The target is TsaE, a tRNA threonylcarbamoyladenosine biosynthesis protein from Negativicoccus.

Target sequence: MKQQAVFITKGQEETRRLGTIFARHAYDGLYLALAGDLGAGKTQLAKGVAQGLGITGEVTSPTFTILHEYDAEPLAFHHFDLYRLESAAELSNIGFEEFGREGVTLVEWADKFLEELPRHAVQVEMHKQDEMTREIIVRAQDKKAQQWLEEVAADVARA

Starting minibinder: QVPLVSSANTHEFIREHQRRFLAAVAAEDEEDRRRKERVDTVDFRVPARGGRNPLDFRAVFRARGGRWSLDLTLLR

Every structure here is predicted, and every binding outcome is computed from those structures rather than measured.

## Candidate 1

We begin with R67V+L74F. The binder's Arg67 forms a salt bridge with target Asp71, while its Leu74 rests against target Ile66. With these mutations, the binder's predicted hold loosens.

Valine hardly reaches Asp71, while phenylalanine keeps Ile66 and adds target Leu85 and Glu90. The lost charge or the added bulk could be responsible, so touching more residues is no guarantee of a gain. We keep the starting design.

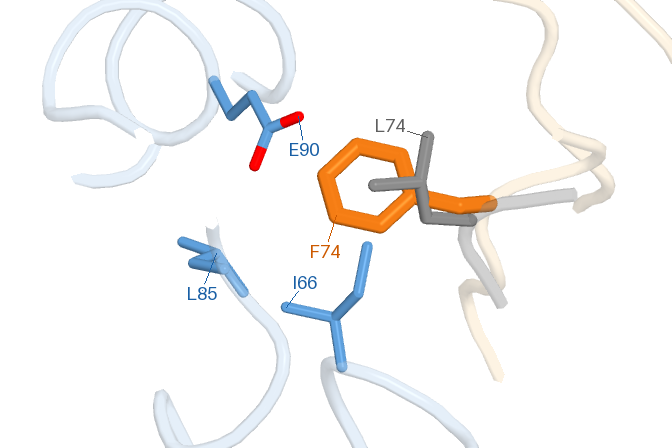
L74F, with the old side chain in gray, the new one in orange, and target Ile66, Leu85 and Glu90 in blue. Here and below, any dashes link polar atoms that lie close in one sampled model; a bond that most other predictions lack is treated as absent in the text.

## Candidate 2

R15H+R76H replaces two binder arginines. Arg15 pairs with target Glu69 and lies against Phe99; Arg76 pairs with target Glu86 and Glu90. Relative to the running best, the modelled interaction is weaker.

Neither histidine keeps those salt bridges, and binder Arg67 loses its own. Short and mostly neutral, histidine is probably a poor partner for these glutamates.

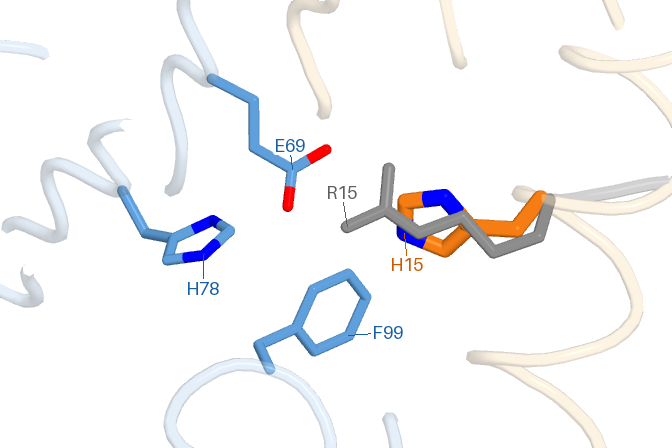
R15H beside target Glu69, His78 and Phe99.

## Candidate 3

Now consider R67Y+W68Y, in the binder's third strand. Arg67 pairs with target Asp71, and Trp68 lies along target Glu69, Tyr70 and Asp71, hydrogen bonding to the last. The computed verdict is reduced binding.

The salt bridge goes, and binder Tyr68 retains only its packing and backbone pairing with target Asp71. The smaller ring may cover this stretch less well, though we cannot separate the two mutations.

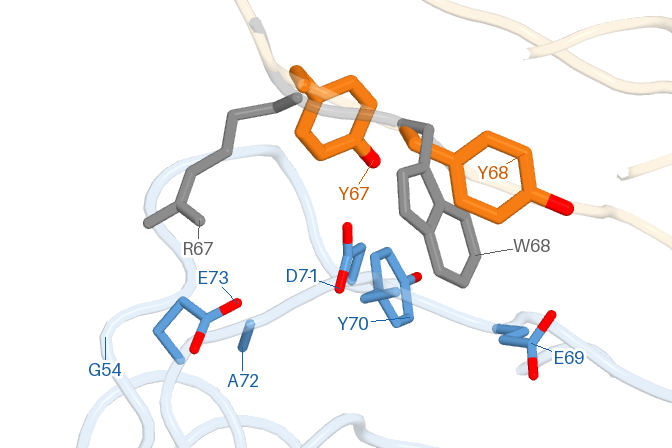
R67Y+W68Y along target residues Glu69 to Glu73.

## Candidate 4

In Q18R+L72P, binder Gln18 starts out grazing target Glu69, while binder Leu72 pairs its backbone with target Ile66 and Leu67. With this pair, the predicted hold loosens dramatically.

The binder can no longer be placed reliably, so we have no new contacts to read. Proline is the likely culprit: it lacks the amide hydrogen used in strand pairing.

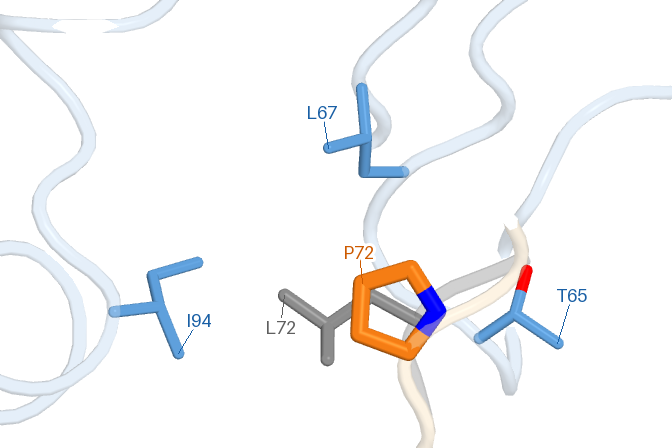
L72P near target Thr65, Leu67 and Ile94.

## Candidate 5

Next comes H11Y+D71Q. The binder's His11 sits against target Glu98 and Phe99, and the binder's own Asp71 touches target Thr65 and hydrogen bonds to His68. These mutations make the predicted interaction stronger than in the running best, and we carry both forward.

Tyrosine keeps the same partners, while glutamine hydrogen bonds to Thr65 and leans on His68. Binder Leu70 also reaches target Phe99. A larger ring may cover Phe99 better, and shedding a negative charge may suit this acidic surface, but neither effect is isolated.

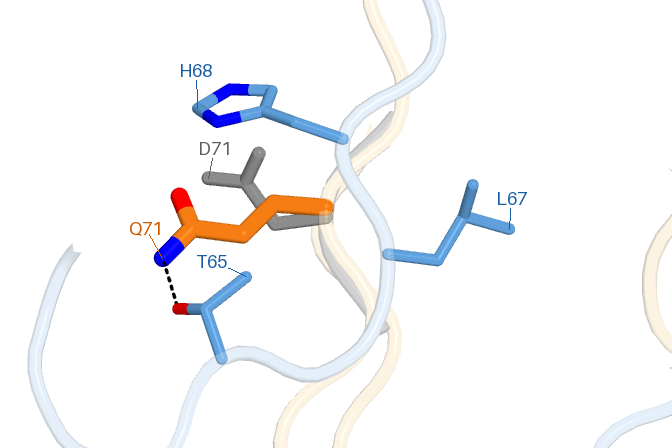
D71Q with target Thr65, Leu67 and His68.

## Candidate 6

R15L+L72M changes binder Arg15, the partner of target Glu69 and Phe99, and binder Leu72, which pairs with the target strand and now touches target Ile94. The verdict is sharply reduced predicted binding.

Leucine at 15 finds no lasting contact. Methionine reaches target Phe64 and Phe99, but its backbone bonds to Ile66 and Leu67 are missing. Losing a salt bridge and strand pairing together plausibly explains the large drop.

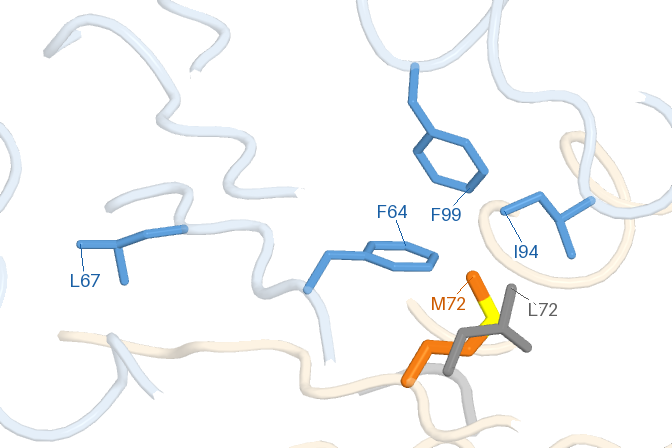
L72M among target Phe64, Leu67, Ile94 and Phe99.

## Candidate 7

L72Y+L74I alters that same leucine along with binder Leu74, which touches target Ile66 and pairs its backbone with Phe64. Here the binder's modelled hold loosens.

Tyrosine preserves the strand pairing and adds a hydrogen bond to the backbone of target Asn93. Isoleucine keeps Ile66 but loses the bond to Phe64. Bulk at 72 or branching at 74 may unsettle the strand's end.

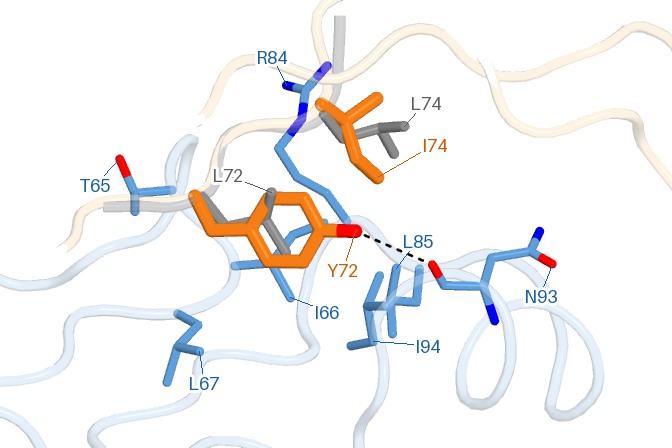
L72Y+L74I with nearby target residues, including Ile66, Leu67, Asn93 and Ile94.

## Candidate 8

Take R49P+F57Y. Binder Arg49 sits in a loop without lasting target contact, and Phe57, on the binder's second strand, rests on target Asn93 and Ile94. Relative to the running best, the computed interaction is stronger, so both mutations stay.

Tyrosine keeps that packing, reaches target Ile66, and hydrogen bonds to Asn93 and the backbone of Glu90. Its hydroxyl probably helps by satisfying polar groups beside a hydrophobic patch, although proline could contribute by stiffening the loop.

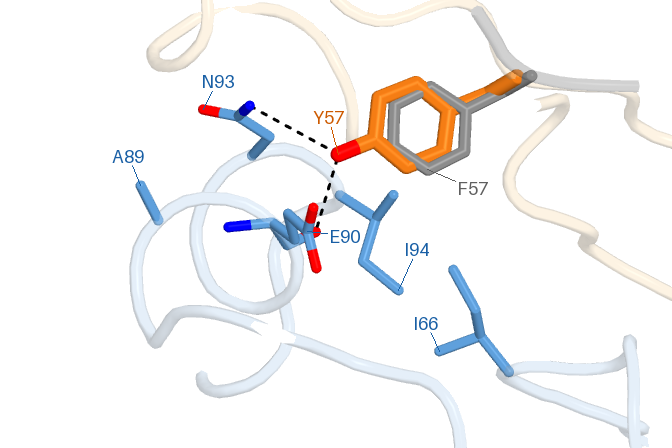
F57Y among target Ile66, Glu90, Asn93 and Ile94.

## Candidate 9

R35H+A48D changes the binder's second helix and a loop, at positions with no persistent target contact. The predicted verdict is essentially unchanged binding.

Neither new residue engages the target, which presumably explains the result. The running best stays as it is.

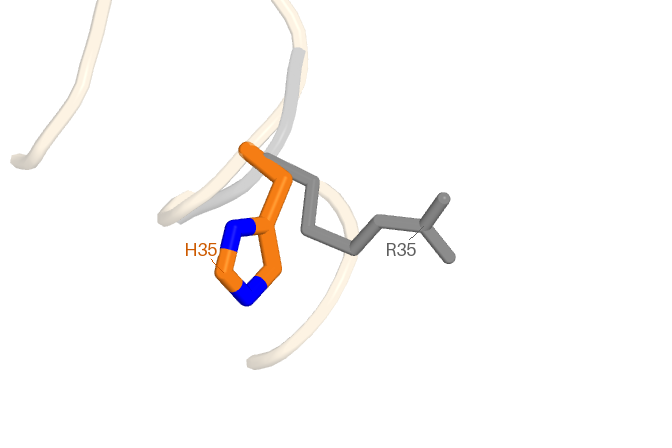
R35H, with no target residue close enough to draw.

## Candidate 10

H17E+A48D combines that loop mutation with one at His17, in the binder's first helix, which also lacks a regular target partner. The expected hold is about the same.

Both acids stay out of the interface, where added charge seems to matter little. We adopt neither.

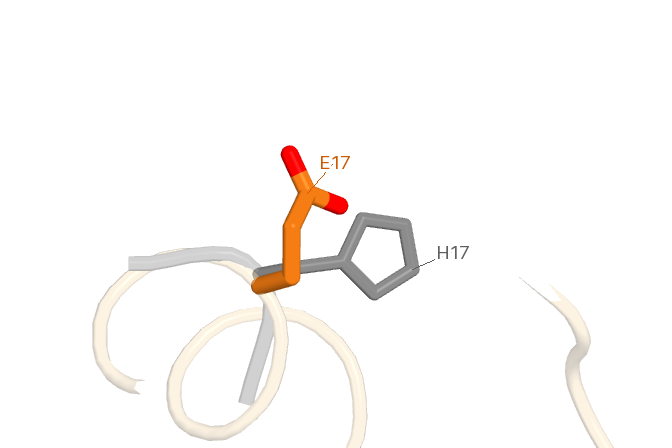
H17E, with no target residue within drawing range.

## Candidate 11

Now for Y57S+W68N. Binder Tyr57 lies on target Ile66, Asn93 and Ile94, and binder Trp68 on target Glu69 and Asp71. Compared with the running best, the predicted interaction is far weaker.

No dependable arrangement of the complex emerges. Trading two large rings for small polar groups probably removes too much packing.

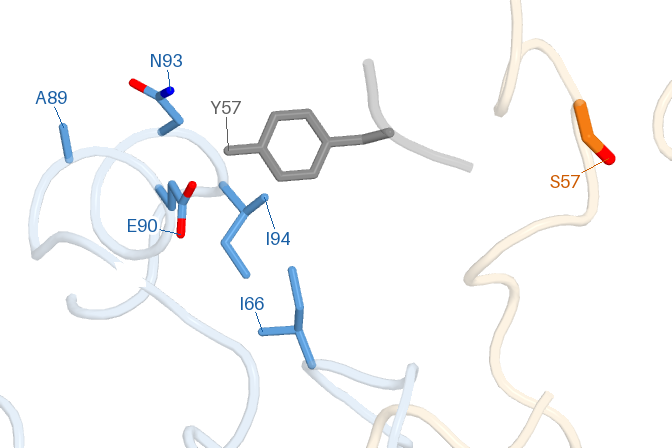
Y57S laid onto the earlier design's pose, near target Ile66, Glu90, Asn93 and Ile94.

## Candidate 12

In R67E+L72V, binder Arg67 by now only brushes target Asp71, Ala72 and Glu73, while binder Leu72 nestles against target Leu67 and Ile94. The computed verdict is roughly unchanged binding, and the running best stands.

Valine preserves both packing and backbone pairing, suggesting that a smaller aliphatic residue suffices. Glutamate finds a hydrogen bond to target Thr56, and positive charge at binder position 67 looks dispensable here.

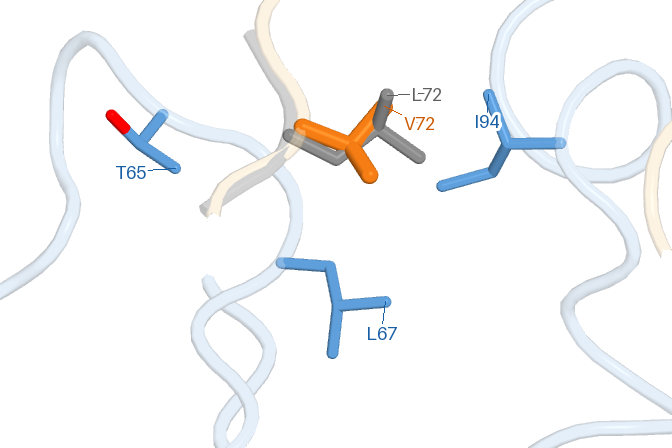
L72V beside target Thr65, Leu67 and Ile94.

## Candidate 13

V2P+L55E replaces binder Val2, which has no stable contact, and binder Leu55, which touches target Glu90. With these mutations, the predicted hold hardly changes, and neither is kept.

Proline stays off the target. Glutamate puts a like charge near Glu90, and binder Tyr57 loses its bond to that residue's backbone. The contacts do not explain why this costs so little.

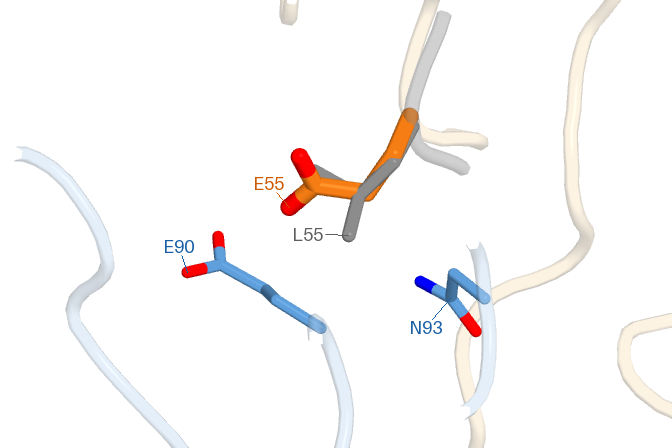
L55E near target Glu90 and Asn93.

## Candidate 14

Y57K+Q71H changes binder Tyr57, with its hydrogen bonds to target Glu90 and Asn93, and binder Gln71, which rests on target Thr65 and His68. Relative to the running best, the modelled interaction is much weaker.

Lysine still touches target Asn93 and Ile94, but loses Ile66 and the hydrogen bonds. Histidine keeps only His68, and binder Thr10 loses its bond to Asn93. A flexible, charged chain probably substitutes poorly for the ring, though histidine may share the blame.

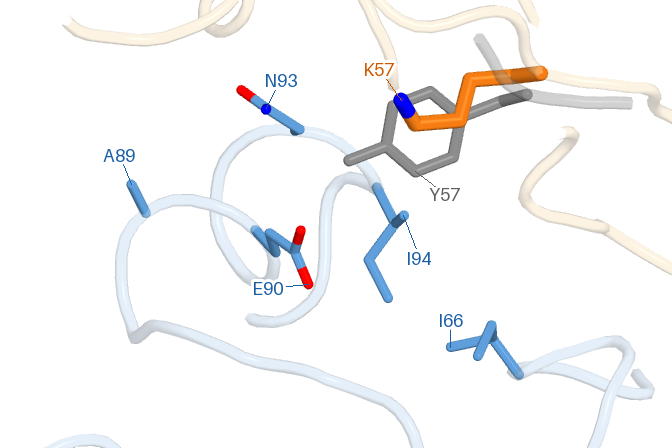
Y57K among target Ile66, Glu90, Asn93 and Ile94.

## Candidate 15

Consider I14F+R67Y. Binder Ile14 sits on target Phe99, and binder Arg67 skims the loop around target Asp71. The verdict from the prediction is reduced binding.

Phenylalanine adds target Ile94, but binder Arg15 loses its contact with Phe99; tyrosine remains peripheral. The larger residue at 14 may crowd its neighbor.

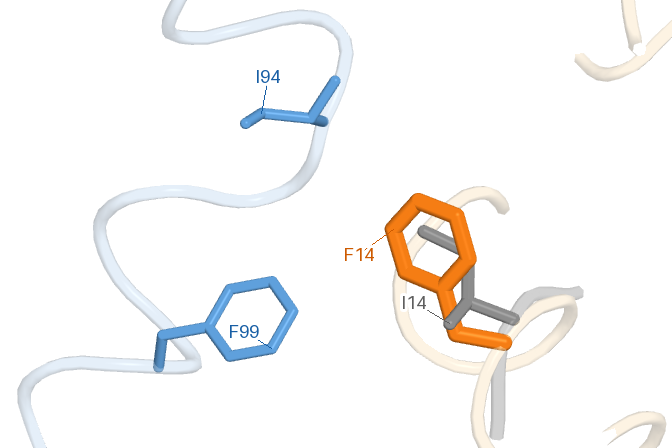
I14F against target Ile94 and Phe99.

## Candidate 16

R15Q+R67A replaces binder Arg15, which engages target Glu69 and Phe99, and the loosely engaged binder Arg67. With this pair, the computed hold loosens.

Glutamine loses the salt bridge and only grazes Phe99, while alanine scarcely meets target Asp71. Since Arg67 has little contact to lose, Arg15 is the likelier cause.

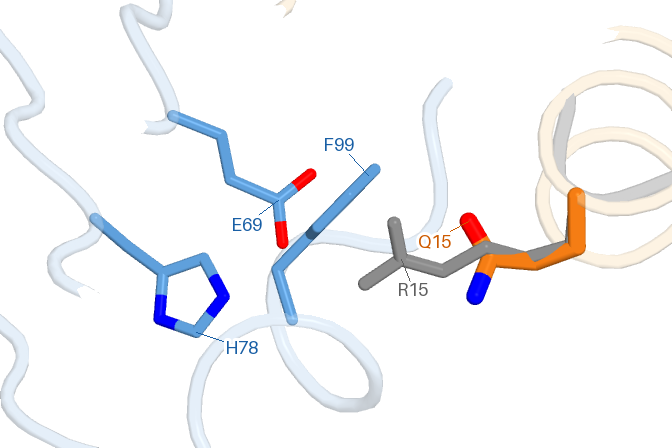
R15Q beside target Glu69, His78 and Phe99.

## The final design

The best design overall is candidate 8, carrying H11Y+R49P+F57Y+D71Q. It is predicted to bind far better than the start, with a confidently modelled interface.

Final sequence: QVPLVSSANTYEFIREHQRRFLAAVAAEDEEDRRRKERVDTVDFRVPAPGGRNPLDYRAVFRARGGRWSLQLTLLR

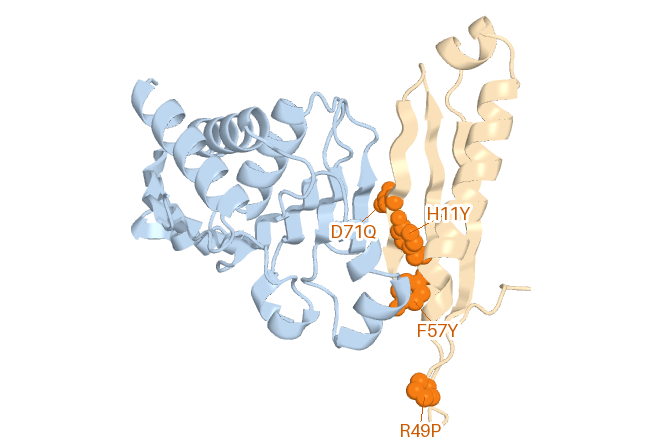
The whole final complex, with the target in pale blue, the binder in pale orange, and side chains that differ from the start as orange spheres.

So what does this target want? The predictions favor a binder strand whose backbone, at positions 68, 70 and 72, pairs with target Asp71, Glu69, Leu67 and Ile66. Along it, they favor tryptophan at 68, neutral glutamine at 71, a compact aliphatic residue at 72, and leucine at 74.

Beside that strand, they favor binder Tyr57 for packing and hydrogen bonding around target Asn93 and Ile94, and binder Tyr11 and Ile14 for covering target Phe99. Long, positive side chains at binder positions 15 and 76 meet the target's glutamates.

Because the mutations come in pairs, these individual preferences are inferences. With that caution, the predictions argue against proline in the pairing strand, stripping the rings from binder positions 57 and 68, giving up Arg15, or adding bulky aromatics at 14, 72 and 74.